Reading an antibody interface with a terminase

The target is a terminase sequence from Alphaproteobacteria, possibly a single domain of the protein. The site consists of helical surfaces and a loop that carries aromatic side chains, glycines and an arginine.

Target sequence: MTRLSEMPQATQAGILCNDPQFQKFAATKSGFRGGQFTAQAAAEYLRTTCKIKSRRDLNTDTDAQTNFNALQTEFDAWRGKIASQR

The binder is an antibody Fv, and the model cannot place its starting version on the target with confidence.

Starting heavy and light chains: VH: QVQLQESGPGLVKPSETLSLTCTVSGGSIISSGHPWGWIRQPPGKGLEWIGSILGTTITAYNPSLKSRVTISVDTSKNQFSLKMNSMTAADTAVYYCARYDVRPIPGYPGAVLSFLEYWGQGTLVTVSS VL: QSALTQPPSVSGAPGQRVAISCTGSSANLNPENRAHWYQQLPRTAPKLLIYGSSNRASGVPDRFSGSQSGTSASLVITGLQPEDEADYFCQSFDSSLNADVFGTGTKVTVL

Backbone model:
Amino acid sequence: MTRLSEMPQATQAGILCNDPQFQKFAATKSGFRGGQFTAQAAAEYLRTTCKIKSRRDLNTDTDAQTNFNALQTEFDAWRGKIASQR
Amino acid sequence: QVQLQESGPGLVKPSETLSLTCTVSGGSIISSGHPWGWIRQPPGKGLEWIGSILGTTITAYNPSLKSRVTISVDTSKNQFSLKMNSMTAADTAVYYCARYDVRPIPGYPGAVLSFLEYWGQGTLVTVSS
Amino acid sequence: QSALTQPPSVSGAPGQRVAISCTGSSANLNPENRAHWYQQLPRTAPKLLIYGSSNRASGVPDRFSGSQSGTSASLVITGLQPEDEADYFCQSFDSSLNADVFGTGTKVTVL
């Protein structure tokens, strides 16, 4: 998702929350497996993980930006591990 | 260490709504990575999962109870609650709140272990006229 | 009925070995849906014993062990002691129900 990294982080977060793989990742990491989160549930997971009340905070809050970068790194690693095992 | 304590009425009339609260100390409900659940046990019988919540809005419910159950969080009081509508005698049970722990499974990155690590003491709810 | 089935009771003398089975299905016992075990002493809340089929929770004695194969799980208590007299429940996630499920429960009696 190289093109994704060129967008504002709030936009990146919105796209991520609608990604079926991210929805599955969020459900798995939360122990709510057996299905996929909705985009709404994935958004709550993202807000909780990034410690924000609104995705717009990712455009201005430096601590939130750091948390979001870490979340994206963990998701990319998870996605790579799933692909290599299948 | 996280501690959980159930509170609410011990007696509920048939058709009324049960409202129970779990007060959590030693940790925040909204901290990431820990779902919180409600489980019940009819006297002399087994355990039944009612539902779970993560954060404030992410819920899962036992399909057999889903139409009657709502779990919610009050972050200001560090409490989560169970509401169960249309109570009957079959709903008489000890009600427990609990916290999950979530662990990875080596070799199975598409799955996790999710289990009930901390339990409250339980509160008996009797449904009787 | 329950998605996970346990014998209603087992018994043993002090020092003996008892085993408790938990029988499920491919939807609720498999490498991705592993069994957890809880001990419930009389008039108390359940307490975690074993998670992920075979991992002992903190403070649980070595005489408790767990295993899982196919669609079945087992809890074994060796060196049975009077304080082990309790109810024991297995639990897993059922992918077809999209729900946590508990076993029917087993009462262990120490003779």

Residues are numbered sequentially along each chain, not by an antibody scheme. Every structure and every effect on binding here comes from computer prediction, not measurement. Each round applies one or more swaps to the baseline, the best design so far.

Round 1. The swap is heavy-chain G110->E, in CDR-H3, where the glycine has no reliable contacts because the starting pose is uncertain. The variant's predicted affinity rises above the baseline. The glutamate forms salt bridges with target K24 and R86 and lies against K24 and I82. An acid between basic side chains plausibly anchors the loop in a way glycine cannot. This variant becomes the baseline.

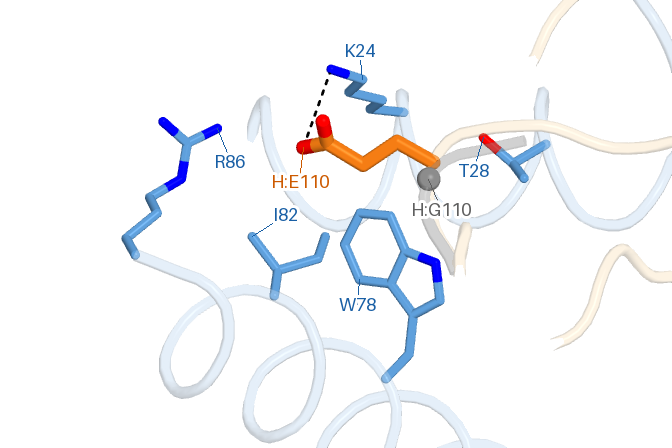
Heavy-chain G110->E, with the old residue in gray, the new one in orange, and target K24, T28, W78, I82 and R86 in blue. Here and below, any dashes link polar atoms that lie close in one sampled model; the description keeps to bonds found in a majority of the models.

Round 2. Heavy-chain V102->I lengthens a CDR-H3 residue that rests against target S30 and G31. The prediction is parity with the baseline. Isoleucine touches only S30, and heavy-chain E110 loses its salt bridge to target R86. The extra carbon seems to find nothing useful to fill, so valine stays.

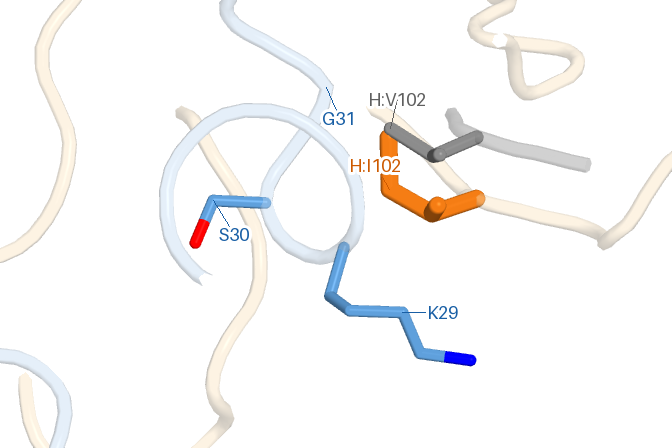
Heavy-chain V102->I beside target K29, S30 and G31.

Round 3. Heavy-chain L54->F changes a CDR-H2 leucine that contacts target S30, F32 and F37. This variant is predicted to gain affinity. Phenylalanine keeps S30 and F32 and reaches Y45 in place of F37, while heavy-chain V102 lets go of target S30. A ring probably suits this aromatic patch, at least with the rest of the binder as it now stands. The swap joins the baseline.

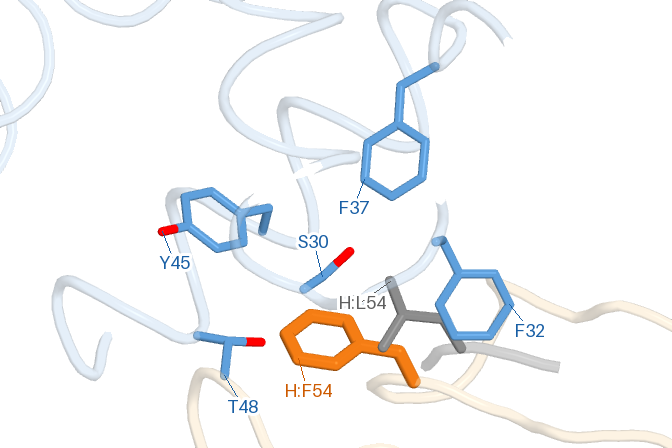
Heavy-chain L54->F with target S30, F32, F37, Y45 and T48.

Round 4. Heavy-chain F54->H comes with heavy-chain S114->L. The phenylalanine sits against target S30, F32 and Y45, and the CDR-H3 serine grazes G31. With both in place, predicted binding is far weaker than for the baseline. The model no longer finds a dependable pose. Histidine may be too polar for the aromatic patch, or leucine too bulky beside the target loop, but the paired change cannot tell us which. Both are dropped.

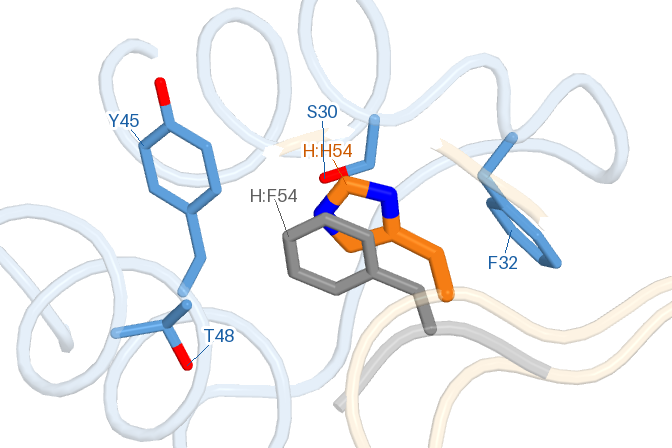
Heavy-chain F54->H with target S30, F32, Y45 and T48.

Round 5. Heavy-chain G33->N alters a CDR-H1 residue with no consistent target contact, and light-chain F93->Y alters a CDR-L3 ring lying against target R33. The variant's affinity probably stays level with the baseline. Asparagine brushes target T48 and T49, tyrosine keeps the R33 contact, and heavy-chain S31 gains a backbone hydrogen bond to target K51. These additions appear peripheral, and neither swap is kept.

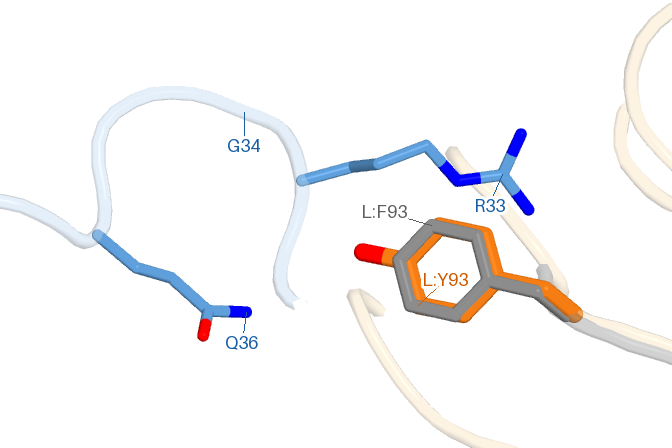
Light-chain F93->Y near target R33, G34 and Q36.

Round 6. Heavy-chain T57->G removes a CDR-H2 side chain. The threonine rests against target E44 and hydrogen-bonds to it through both side chain and backbone. The result is a large predicted loss of affinity. Glycine makes no lasting target contact, and heavy-chain E110 lies less snugly against target K24. Losing the hydroxyl and loosening the backbone probably unsettle the loop together. Threonine stays.

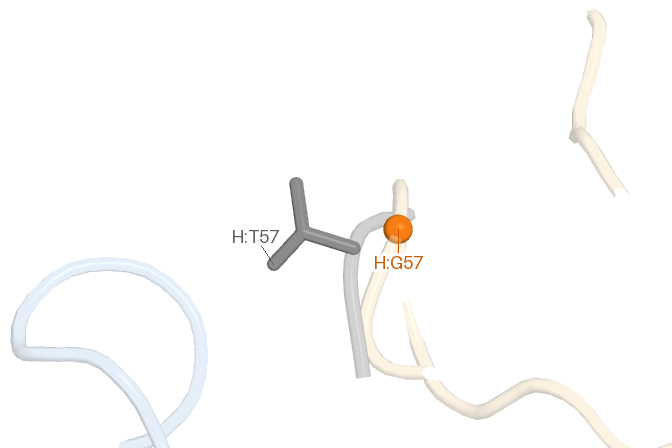
Heavy-chain T57->G, with the old binder laid onto the new pose and no target residue near enough to draw.

Round 7. Heavy-chain I30->L, in CDR-H1, is paired with heavy-chain E110->K. The isoleucine skims target T48, while the glutamate contacts I82 and forms a salt bridge with K24. This variant is predicted to lose affinity. Leucine skims T48 as before, but lysine leaves K24 and I82 for W78. Elsewhere in CDR-H3, heavy-chain V102, G107 and P109 lose contacts with target G31, Q85 and K81, respectively. Reversing the charge beside K24 is the likelier cause, although it is not tested alone. The baseline stands.

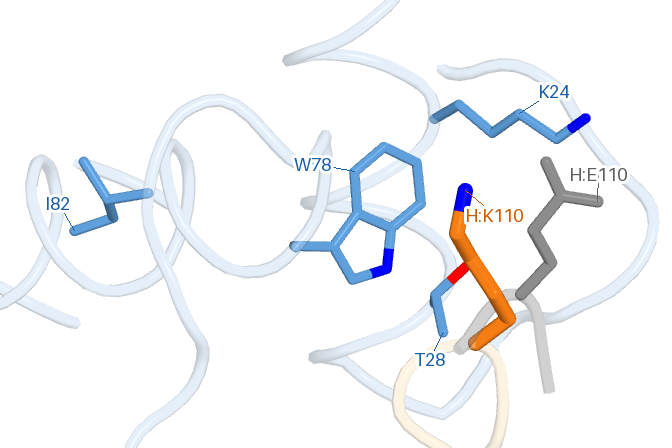
Heavy-chain E110->K with target K24, T28, W78 and I82.

Round 8. Heavy-chain A111->R replaces a CDR-H3 alanine in light contact with target T28 and R33. With arginine in place, modelled binding is about the same as for the baseline. It lies against R33, bringing like charges close. Heavy-chain I30 and E110 gain backbone hydrogen bonds and A60 meets target G34, while heavy-chain T57 and light-chain E32 lose backbone hydrogen bonds. Gains and costs may cancel, and alanine is retained.

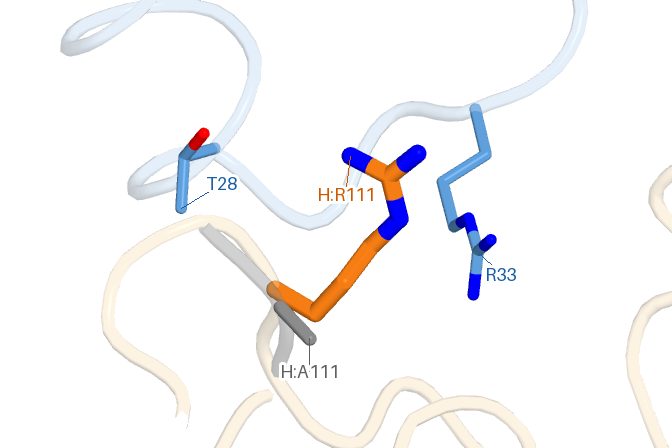
Heavy-chain A111->R beside target T28 and R33.

Round 9. Heavy-chain I58->A, in CDR-H2, accompanies heavy-chain P109->Y, in CDR-H3. The isoleucine contacts target F32, F37 and A41. The proline lies along K81, I82 and Q85, with a backbone hydrogen bond to W78. The variant's predicted affinity rises far above the baseline. Alanine keeps F32 and F37, and tyrosine keeps K81 and the bond to W78. Heavy-chain P35 now meets target S30, heavy-chain F54 reaches target F37, and heavy-chain T57 trades its hydrogen bonds to target E44 for a bond to T38. Both new residues touch less than the old ones, so the benefit may come from letting the loops settle differently. Neither can take sole credit, and both enter the baseline.

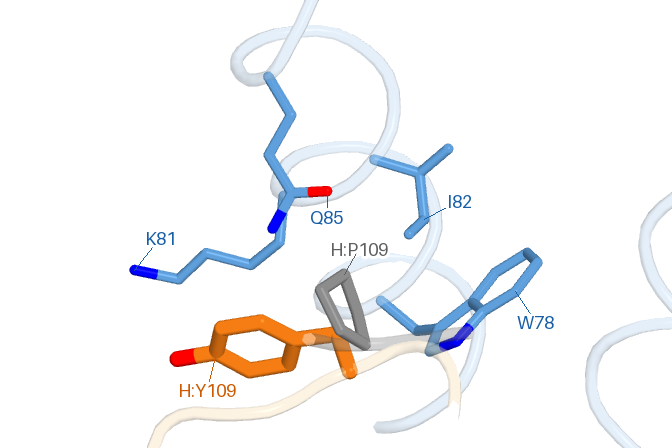
Heavy-chain P109->Y with target W78, K81, I82 and Q85.

Round 10. Heavy-chain I30->V and V102->T change residues that only brush the target, the first at T48 and the second at K29, S30 and G31. The pair gives predicted parity. Those faint contacts persist, heavy-chain E110 regains its salt bridge to target R86, and heavy-chain V112 settles against target T28. Both swapped positions seem tolerant of small changes, and the baseline is unchanged.

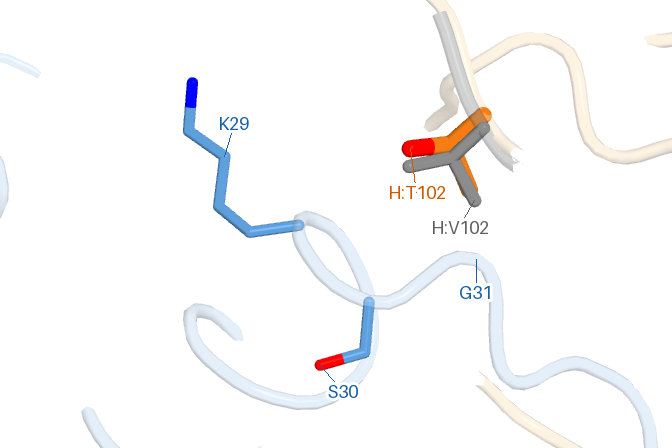
Heavy-chain V102->T beside target K29, S30 and G31.

Round 11. Heavy-chain F54->L is combined with light-chain N33->L, in CDR-L1. The phenylalanine contacts target S30, F32, F37 and Y45, and the asparagine hydrogen-bonds to target R33. This variant is expected to keep its affinity. Heavy-chain L54 gives up Y45, and light-chain L33 only grazes R33. Heavy-chain T57 switches its hydrogen bond from target T38 back to E44, among other shifts. The ring's advantage in round 3 may therefore depend on its surroundings. Neither swap is carried forward.

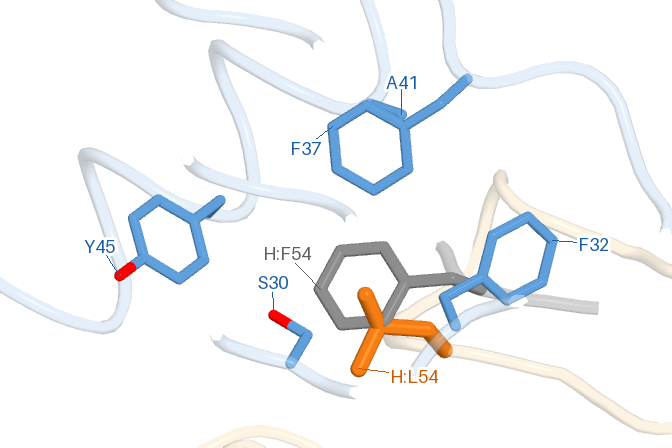
Heavy-chain F54->L with target S30, F32, F37, A41 and Y45.

Round 12. Heavy-chain F54->V shrinks the same residue on the aromatic patch, while heavy-chain V112->T changes a CDR-H3 valine that skims target T28, K29 and G31. With these in place, predicted binding is about equal to the baseline's. The new valine holds only target F32. The threonine lies against T28 and hydrogen-bonds to its backbone, while its own backbone bonds to R33. These polar contacts may offset the lost packing. The baseline remains.

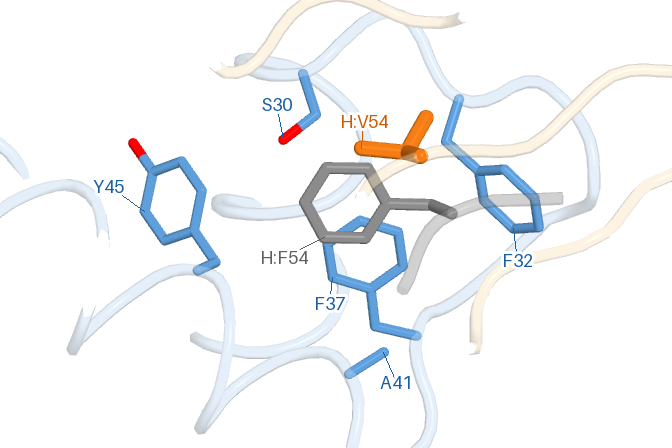
Heavy-chain F54->V with target S30, F32, F37, A41 and Y45.

Round 13. Heavy-chain Y109->S comes with light-chain F93->Y. The heavy-chain tyrosine rests on target K81 and bonds to W78 through its backbone, and the light-chain phenylalanine covers target R33 and G34. The variant's affinity probably sinks below the baseline. Serine keeps the W78 bond but loses K81. Light-chain Y93 adds a hydrogen bond to the G34 backbone, while light-chain N98 loses its own and light-chain E32 loses its bond to target R33. Since F93->Y appears harmless in round 5, the small serine is the likelier cause, though the light-chain rearrangement could contribute. Both are discarded.

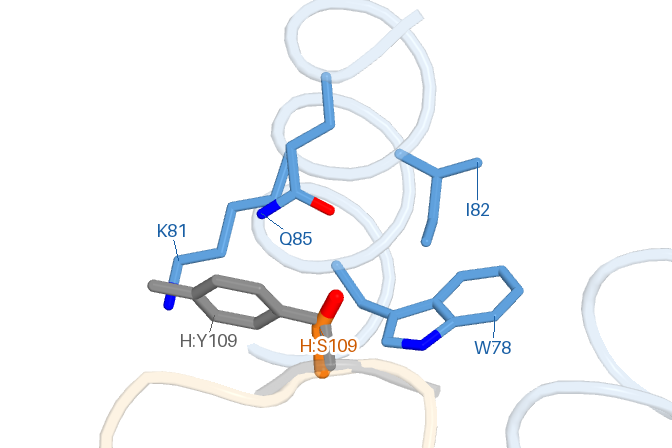
Heavy-chain Y109->S with target W78, K81, I82 and Q85.

Round 14. Heavy-chain T57->W replaces a threonine that now hydrogen-bonds to target T38 and leans on Q40. The prediction is a loss of affinity. Tryptophan keeps Q40 but not the T38 bond, and neighboring heavy-chain T56 loses its hydrogen bonds to target E44. The large ring probably disrupts this polar network, so it is not kept.

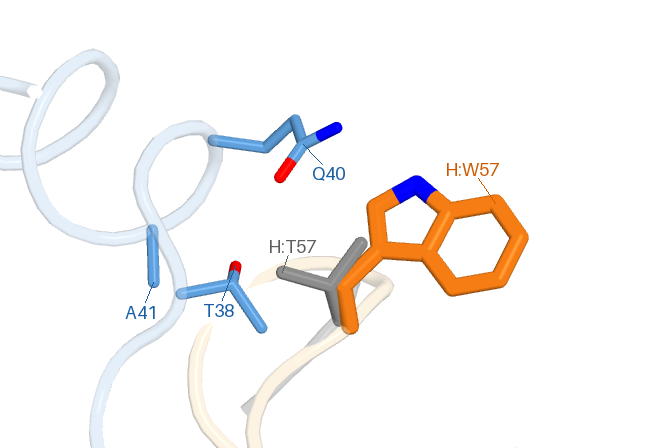
Heavy-chain T57->W near target T38, Q40 and A41.

Round 15. Heavy-chain T57->S removes just a methyl group from the same threonine, which touches target T38 and Q40. This variant is predicted to hold its affinity. Serine preserves the T38 hydrogen bond and loses the Q40 contact. Alongside the glycine and tryptophan results, this suggests that a small hydroxyl side chain is what matters. Threonine remains in the baseline.

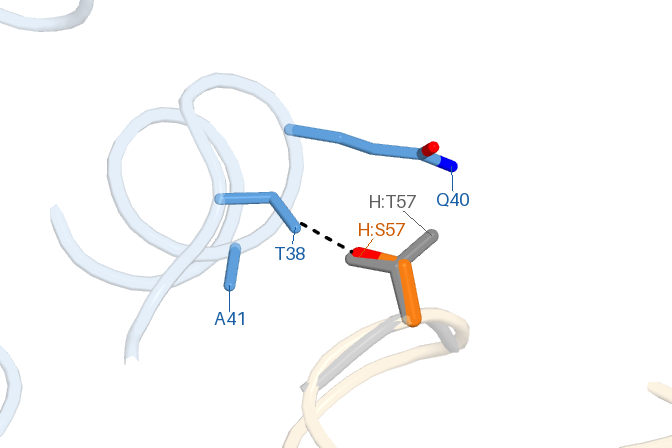
Heavy-chain T57->S near target T38, Q40 and A41.

Round 16. Heavy-chain A58->M and V112->L enlarge an alanine lying against target F32 and F37 and a valine grazing T28, K29 and G31. With both in place, predicted binding is far weaker than for the baseline. Methionine adds target A41, and leucine presses on T28 and K29. However, heavy-chain T57 loses target T38 and Q40, and light-chain F93 loses target G34. Bulk at heavy-chain position 58 may displace its neighbor, which would fit round 9, but the leucine could also be responsible. Neither is adopted.

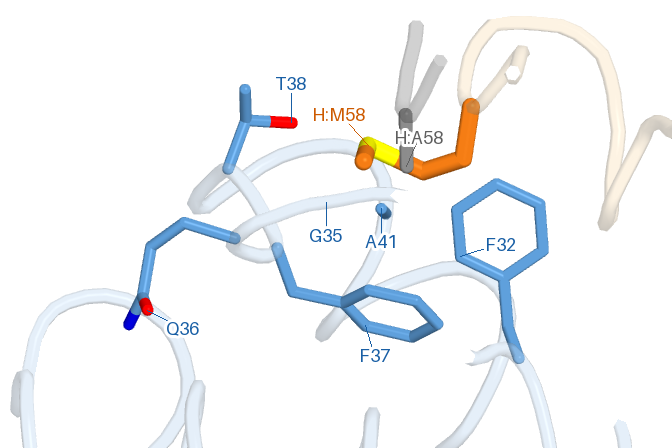
Heavy-chain A58->M with target F32, G35, Q36, F37, T38 and A41.

The best design is the one from round 9, carrying heavy-chain L54->F, I58->A, P109->Y and G110->E. It has a confidently modelled interface and is predicted to bind far better than the start.

Final heavy and light chains: VH: QVQLQESGPGLVKPSETLSLTCTVSGGSIISSGHPWGWIRQPPGKGLEWIGSIFGTTATAYNPSLKSRVTISVDTSKNQFSLKMNSMTAADTAVYYCARYDVRPIPGYYEAVLSFLEYWGQGTLVTVSS VL: QSALTQPPSVSGAPGQRVAISCTGSSANLNPENRAHWYQQLPRTAPKLLIYGSSNRASGVPDRFSGSQSGTSASLVITGLQPEDEADYFCQSFDSSLNADVFGTGTKVTVL

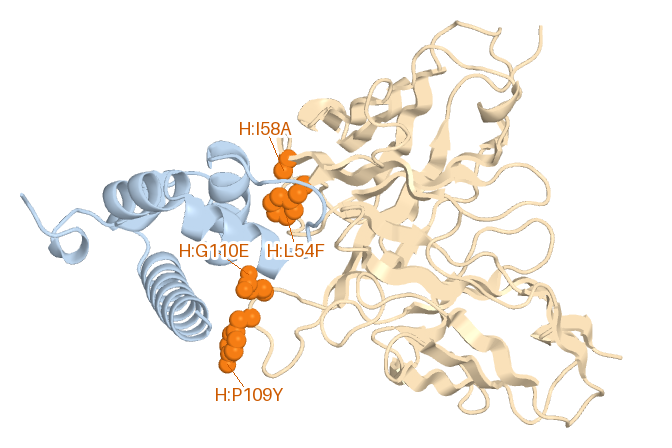
The final complex, with the target in pale blue, the binder in pale orange, and side chains that differ from the start as orange spheres.

On this target, the predictions favor nonpolar cover for the aromatic patch of F32, F37 and Y45, supplied by heavy-chain P35, F54, A58 and A60. Phenylalanine does well at position 54, although leucine and valine hold level alongside other swaps, and position 58 appears to prefer a small side chain. Next door, heavy-chain T56 and T57 hydrogen-bond to target Q40, E44 and T38, with threonine or serine favored at 57.

In CDR-H3, the predictions favor an acid at heavy-chain 110 facing target K24, and tyrosine at 109 against target K81. The target loop is held by heavy-chain S114 at G31 and by light-chain E32, N33, F93 and N98 around R33 and G34.

The clearest things to avoid are glycine and tryptophan at heavy-chain 57. Lysine at heavy-chain 110, serine at 109, histidine at 54 with leucine at 114, and methionine at 58 with leucine at 112 are also disfavored, though each is seen only in a paired swap.